The target was a CatB-related O-acetyltransferase from Bacillales.

Target sequence: MIFTSLKDSLRLFRNKRRFPNRIIESASIDKTAKINVNSVVKKGTSIFKNVMIGSNCLISNNVLVGPSVKIGDYSYVNSETKVFSGSIGKFCSISYGCQIGMSEHPTNYMSTSPYIYGENNIFNIPSYFDDIHSPPVIGNDVWIGVNAVILQGVKIGDGAIIAAGAVVNKDVPSYSIVGGIPANKIKDRYDEDTIETLLNLKWWDLPKEEILKLQNIFSKKEKWAEEFSSLKKFNNRIGK

Starting minibinder sequence: MSVEELIAELFRVFDQLRAKEAEFNALEGDEGAADRREELVGQIEAHMQRLYALMEELEAKDPDAYDDLFSELERKYFGR

Predicted structure:
């Protein structure tokens, strides 16, 4: 017999009864959280209130998914990453140890200490500081490298790549590669016309059956113009 | 059992399980404690089955109280 812990056993008991069509390990999942079909949530992960996780996602070990965070279909969040706030689109690859959307401290008050301004301040009055910036918005098909930091107030465009160890403190354009501390643009992935075509196609929004028809062209840029024309007709039909 | 009685019994069994888990973990790596560790596994399994039955009964009688139970366990005992 292998007994691991009372905590793990009870979490697994509840998760299996609550999420029968998912592979949910002994994660801590708030009663208000929603996890769609075919998603996997690994041991040690904490999922907070009003979180929405799409279908076919992987939330790996020891991840934190903070209140109201939304994660789109076919995205994964690898081990030890903390998504304190924000939204993540479809088909995203969030590597190990990332820190996304951390709470802020006032920089223009006499003190930066929550014991002065926060929920449990020494004055016993309501908190009198709200975050300066809104939660980050991460688009679709984004790759965030190992140990990257994404601050509040930024929008990361579709198809962007965040290099490992980068600290992103400003918006990242679609299909750009950024890196460094603070992160700066390294290059675009493609020329402007190709980027526009991909952003208009929005292949991540197609039904799975249509994505499967693109199987042979994802790595073959020379064929994209023809296939995109065909898919543009389909996309216009479902967009209505 | 009433919903209140179910919750009280649930926490009583849960507290017994916490104590047995603590003893089992404290004996890890002690070769002279192999028989006691085996006995604890059996006791833990029996208490877990009792706890699952109580949770199933509570869920059937009062689903909101059942959900509140897990929120309390997470907040108070599991460090969430």

All structures and binding outcomes were computed, and none was measured.

The first mutant carried S71→E in helix 3 of the binder, where serine had made no steady contact with the target. Its predicted binding improved over the starting design, and it became the reference. The glutamate formed a salt bridge with target R14 and lay against target K31, hydrogen-bonding to its backbone, while binder R80 gained a salt bridge with target D30. These interactions probably outweighed repulsion between the new carboxylate and the nearby D30.

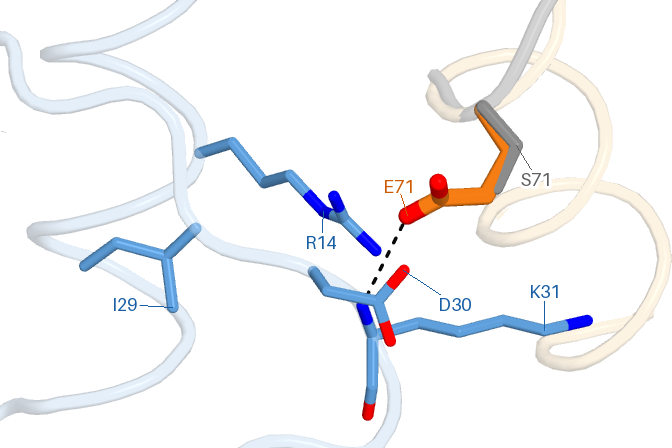
Binder S71→E beside target R14, I29, D30 and K31, with the old side chain gray, the new one orange and target residues blue. These views use one predicted model apiece and draw its polar contacts as dashes; the discussion ignores those that don't recur across predictions.

M48→V in helix 2 was combined with Y66→M in helix 3. M48 had rested against target L6 and L10, whereas Y66 had only grazed target F13, R14 and R17. Bearing both replacements, the binder was predicted to bind less strongly. Neither new residue held a steady contact and, despite some new packing elsewhere, binder E71 lost its salt bridge. Valine may have been too short to reach the leucines, although its effect was not isolated.

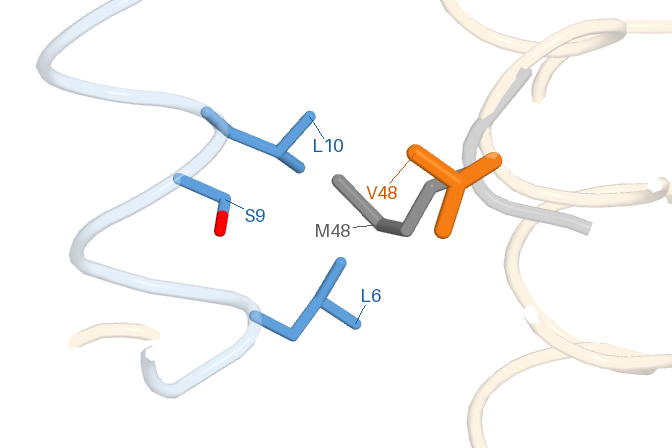
Binder M48→V with target L6, S9 and L10.

The next mutant paired M48→E with E56→F, exchanging the methionine beside target L6 and L10 and a glutamate that had touched target F13 and formed a salt bridge with R17. Modeling suggested a large loss of affinity. No reliable bound arrangement emerged. Placing a carboxylate against leucines and removing a charge pair could each have contributed.

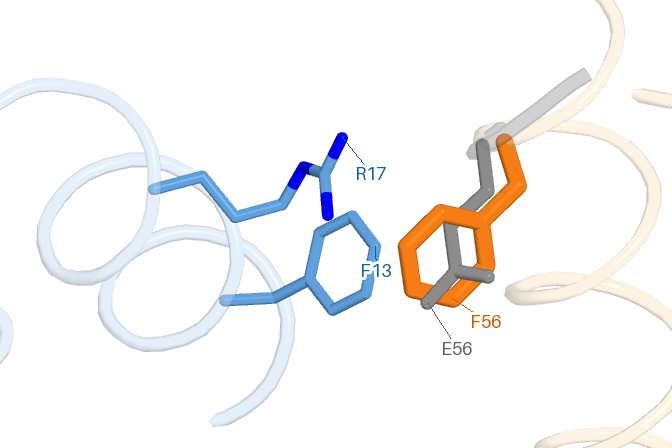
Binder E56→F with target F13 and R17.

In helix 3, E74→Y replaced a glutamate that had formed a salt bridge with target R11 and a hydrogen bond with target S28. Adding it was expected to make binding much weaker. The binder could not be placed on the target with confidence, plausibly because a bulky, neutral ring could not substitute for the carboxylate at this polar site.

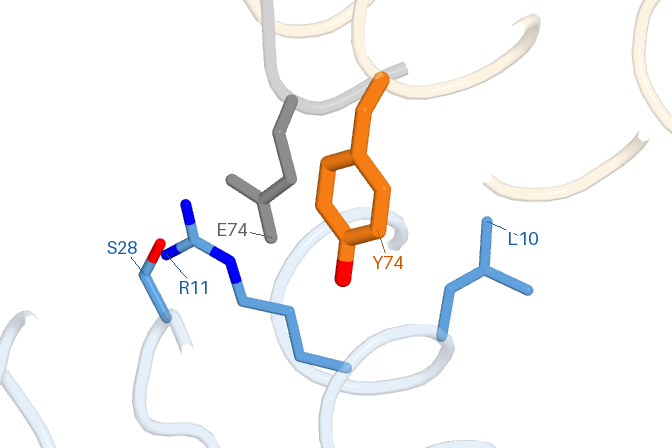
Binder E74→Y with target L10, R11 and S28.

L51→R altered a helix 2 leucine that had lain against target L10. When placed in the reference, it shifted predicted binding very unfavorably. The modeled complex was too uncertain for contacts to be assigned, but burying a charge against a hydrophobic side chain would probably have been costly.

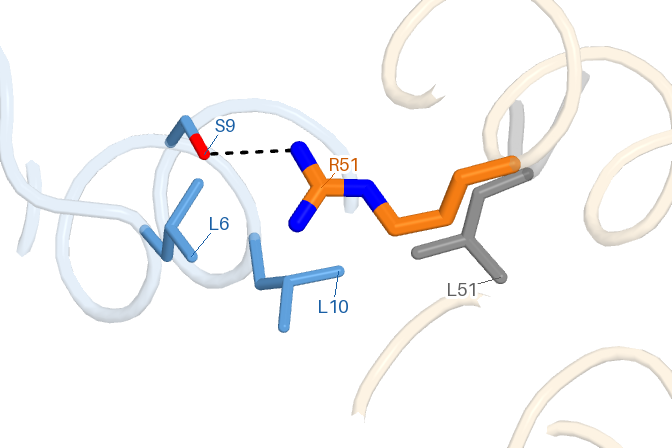
Binder L51→R with target L6, S9 and L10.

G42→Y introduced an aromatic ring at a helix 2 position that had no steady contact with the target. In terms of predicted binding, this mutant was impaired. The tyrosine found no lasting partner either, so the contacts did not explain the result.

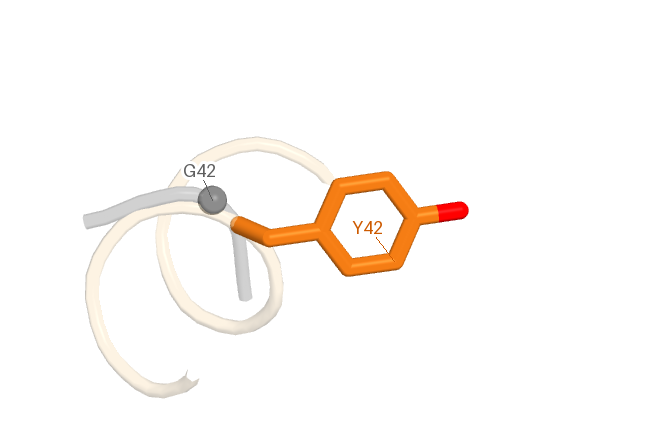
Binder G42→Y, with no target residue near enough to be drawn.

M55→A shortened a helix 2 side chain that had touched target L10 and F13. With this replacement, the binder was predicted to bind more strongly, and the mutant became the reference, retaining E71. Alanine kept only the contact with F13. Binder F70 now also reached that residue, while binder F24 lost a contact with target F3. The smaller side chain may have let the target helix settle more comfortably against the binder.

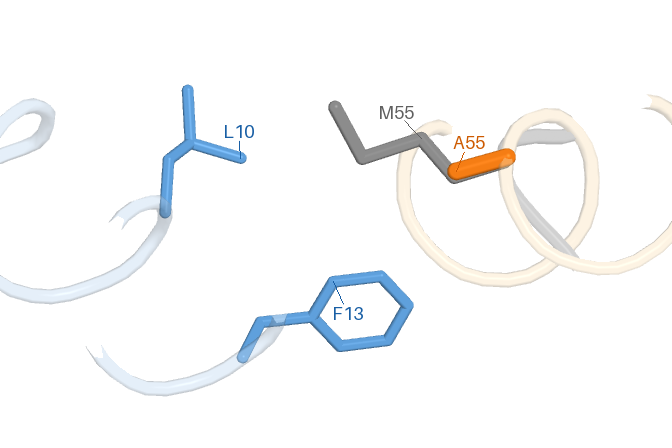
Binder M55→A with target L10 and F13.

F70→V and E71→R were made together in helix 3. F70 had contacted target L10, F13 and R14, and E71 had engaged target R14 and K31. Modeling suggested that the binder lost much of its affinity, and it yielded no dependable complex. Valine probably left a gap where the ring had been, and arginine would have faced positive target residues, but the two effects could not be separated.

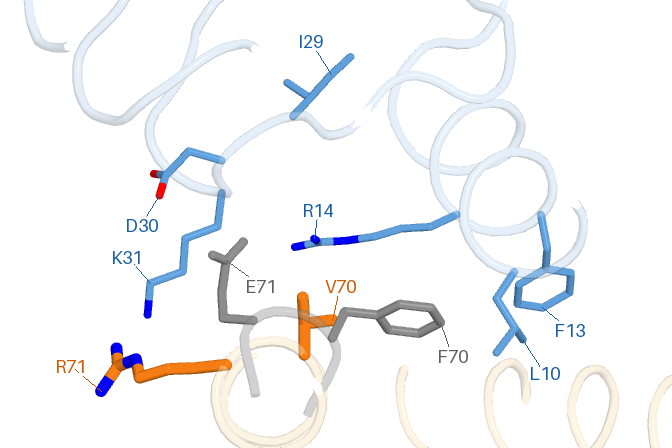
Binder F70→V and E71→R laid onto the earlier design's pose, with target L10, F13, R14, I29, D30 and K31.

L17→A in helix 1 was paired with M48→K. Both original residues had touched target L6, and M48 had also reached L10. Adding the pair was expected to tighten binding, and both were carried into the reference. A17 still touched target L6, while K48 lay along target L6 and S9 and hydrogen-bonded to S9 and the backbone of T4. Binder F24 and V41 gained contact with target F3, as did binder Y52 with target L10. Lysine seemed suited to this border between nonpolar and polar surface, although this mutant alone could not apportion the credit.

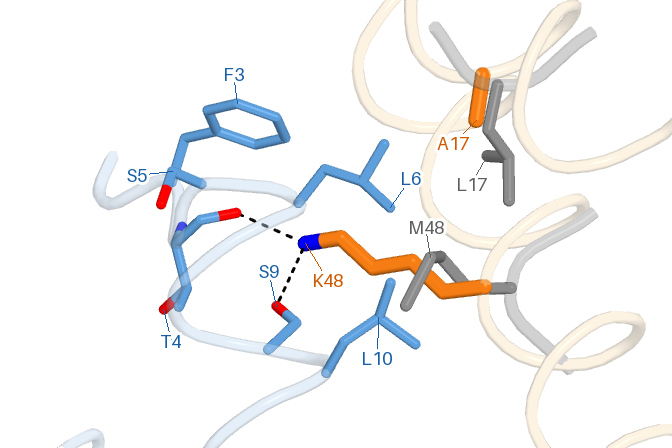
Binder L17→A and M48→K with target F3, T4, S5, L6, S9 and L10.

Another mutant combined A17→E, at the alanine touching target L6, with E38→H, at a helix 2 position lacking steady target contact. Its computed binding was severely impaired. E17 still touched L6 and H38 found no partner. Binder R18 gained packing against L6 while binder E21 lost it, and binder L51 parted from target L10. A charge beside L6 may have disturbed the hydrophobic patch, though a contribution from H38 could not be excluded.

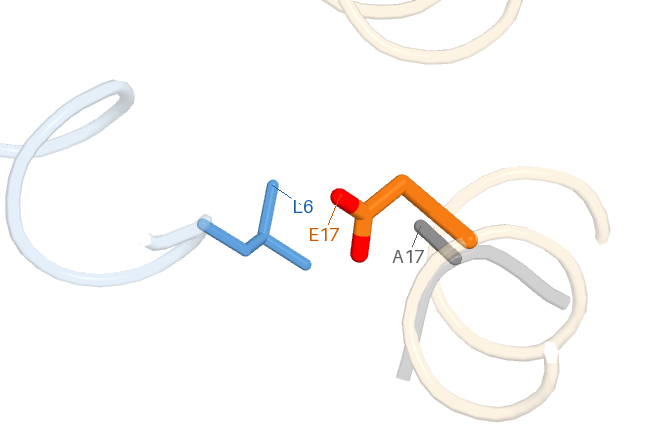
Binder A17→E with target L6.

V41→F and F70→Y enlarged two binder residues, the first in helix 2 against target F3 and the second against target L10 and R14. Bearing both, the binder was predicted to bind far less strongly. Both positions kept their partners, with F41 also reaching target M1 and Y70 hydrogen-bonding to the backbone of L10. However, binder A55 lost target F13 and binder F78 lost target L10. Extra bulk at either site may have displaced packing elsewhere.

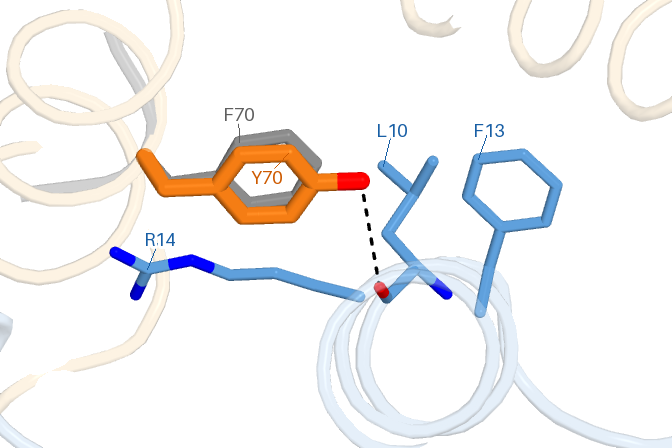
Binder F70→Y with target L10, F13 and R14.

A55→M restored the starting methionine where alanine had touched target F13. Modeling indicated a large drop in affinity. Methionine still met F13, and binder F70 gained target R11, but binder E71 lost its salt bridge with target R14. Binder E74 and F78 also lost their packing against target S28 and L10, respectively. The longer side chain apparently changed how helix 3 was seated.

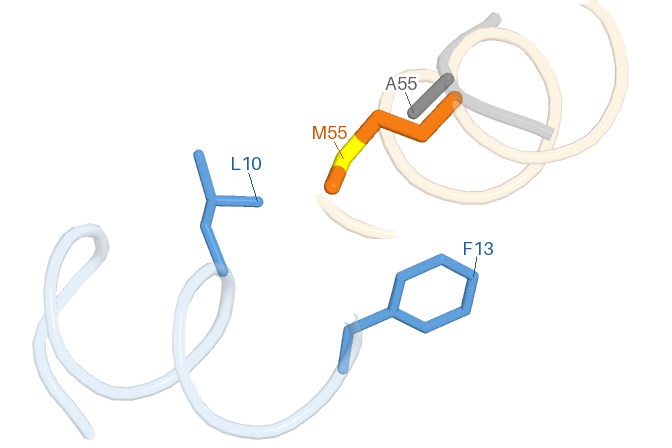
Binder A55→M with target L10 and F13.

K48→L removed the lysine that had touched target L6 and hydrogen-bonded to target T4 and S9. This replacement was expected to weaken binding. Leucine contacted target L6, S9 and L10 but made neither hydrogen bond. Binder Y52 and F78 lost target L10, and the F78 backbone lost a hydrogen bond to target R11. Because A17 was unchanged, the comparison supported a role for lysine itself, probably through its polar tip.

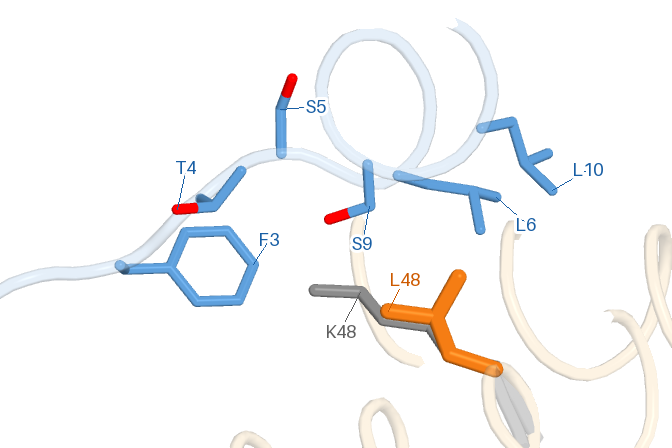
Binder K48→L with target F3, T4, S5, L6, S9 and L10.

F70→W enlarged the ring that had rested against target L10 and R14. Placed in the reference, it shifted computed binding sharply for the worse. Tryptophan kept both partners and added target F13, yet binder Y66 lost target R14 and binder F78 lost target L10. The site seemed to fit phenylalanine closely, with a larger ring accommodated only at its neighbors' expense.

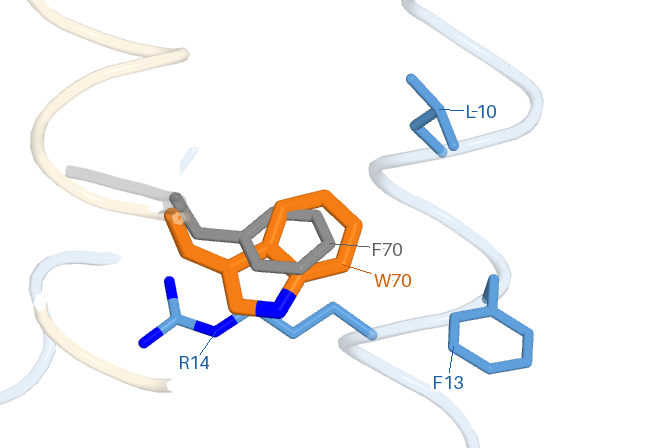
Binder F70→W with target L10, F13 and R14.

A55→T put a branched, hydroxyl-bearing residue in place of the alanine against target F13. Predicted binding was greatly impaired. Threonine made only glancing contact with F13. Taken with the methionine results, this suggested a site best filled by a very small side chain, and threonine's lower helix propensity may have added to the cost.

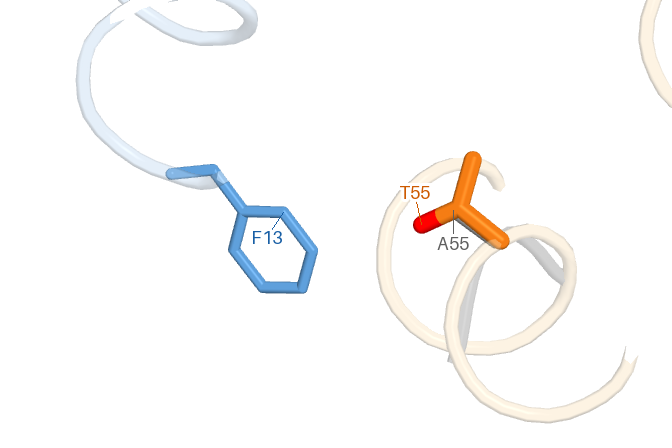
Binder A55→T with target F13.

The best design of the series carried L17→A, M48→K, M55→A and S71→E. Its predicted binding was far better than that of the starting design, and its interface was modeled with confidence.

Final sequence: MSVEELIAELFRVFDQARAKEAEFNALEGDEGAADRREELVGQIEAHKQRLYALAEELEAKDPDAYDDLFEELERKYFGR

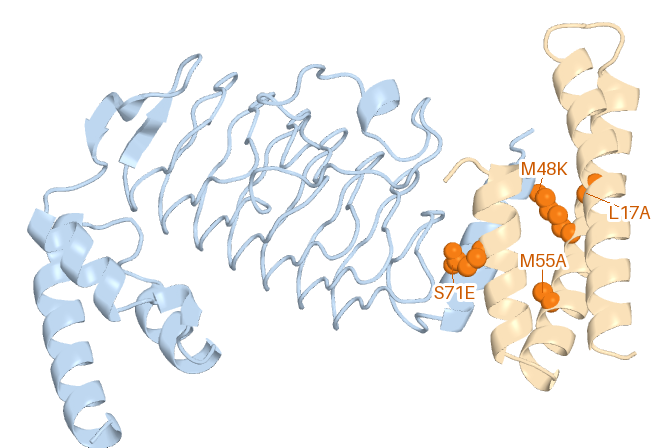
The whole final complex, with the target pale blue, the binder pale orange and side chains that differ from the start shown as orange spheres.

Overall, the predictions favored a binder that covered target F3, L6, L10 and F13 with a closely fitted, largely nonpolar surface, supplied here by binder F14, A17, F24, V41, I44, L51, Y52, A55, F70 and F78. Size appeared to matter within this surface, with alanine preferred at position 55 and phenylalanine at 70. At its edge, position 48 favored lysine, which could both lie along target L6 and donate hydrogen bonds. Around it, acidic binder residues met basic target residues: E56 and E59 paired with R17, D67 and E71 with R14, D68 with K31, and E74 with R11. Single replacements supported the glutamates at 71 and 74 most directly.

The predictions disfavored arginine at binder position 51, larger residues at 55 or 70, loss of the carboxylate at 74 and, for unclear reasons, tyrosine at 42. Paired replacements also cautioned, less conclusively, against acids at 17 or 48, valine at 48 or 70, phenylalanine at 41 or 56, and arginine at 71. Bulk that added a local contact was repeatedly disfavored when neighboring contacts were lost with it.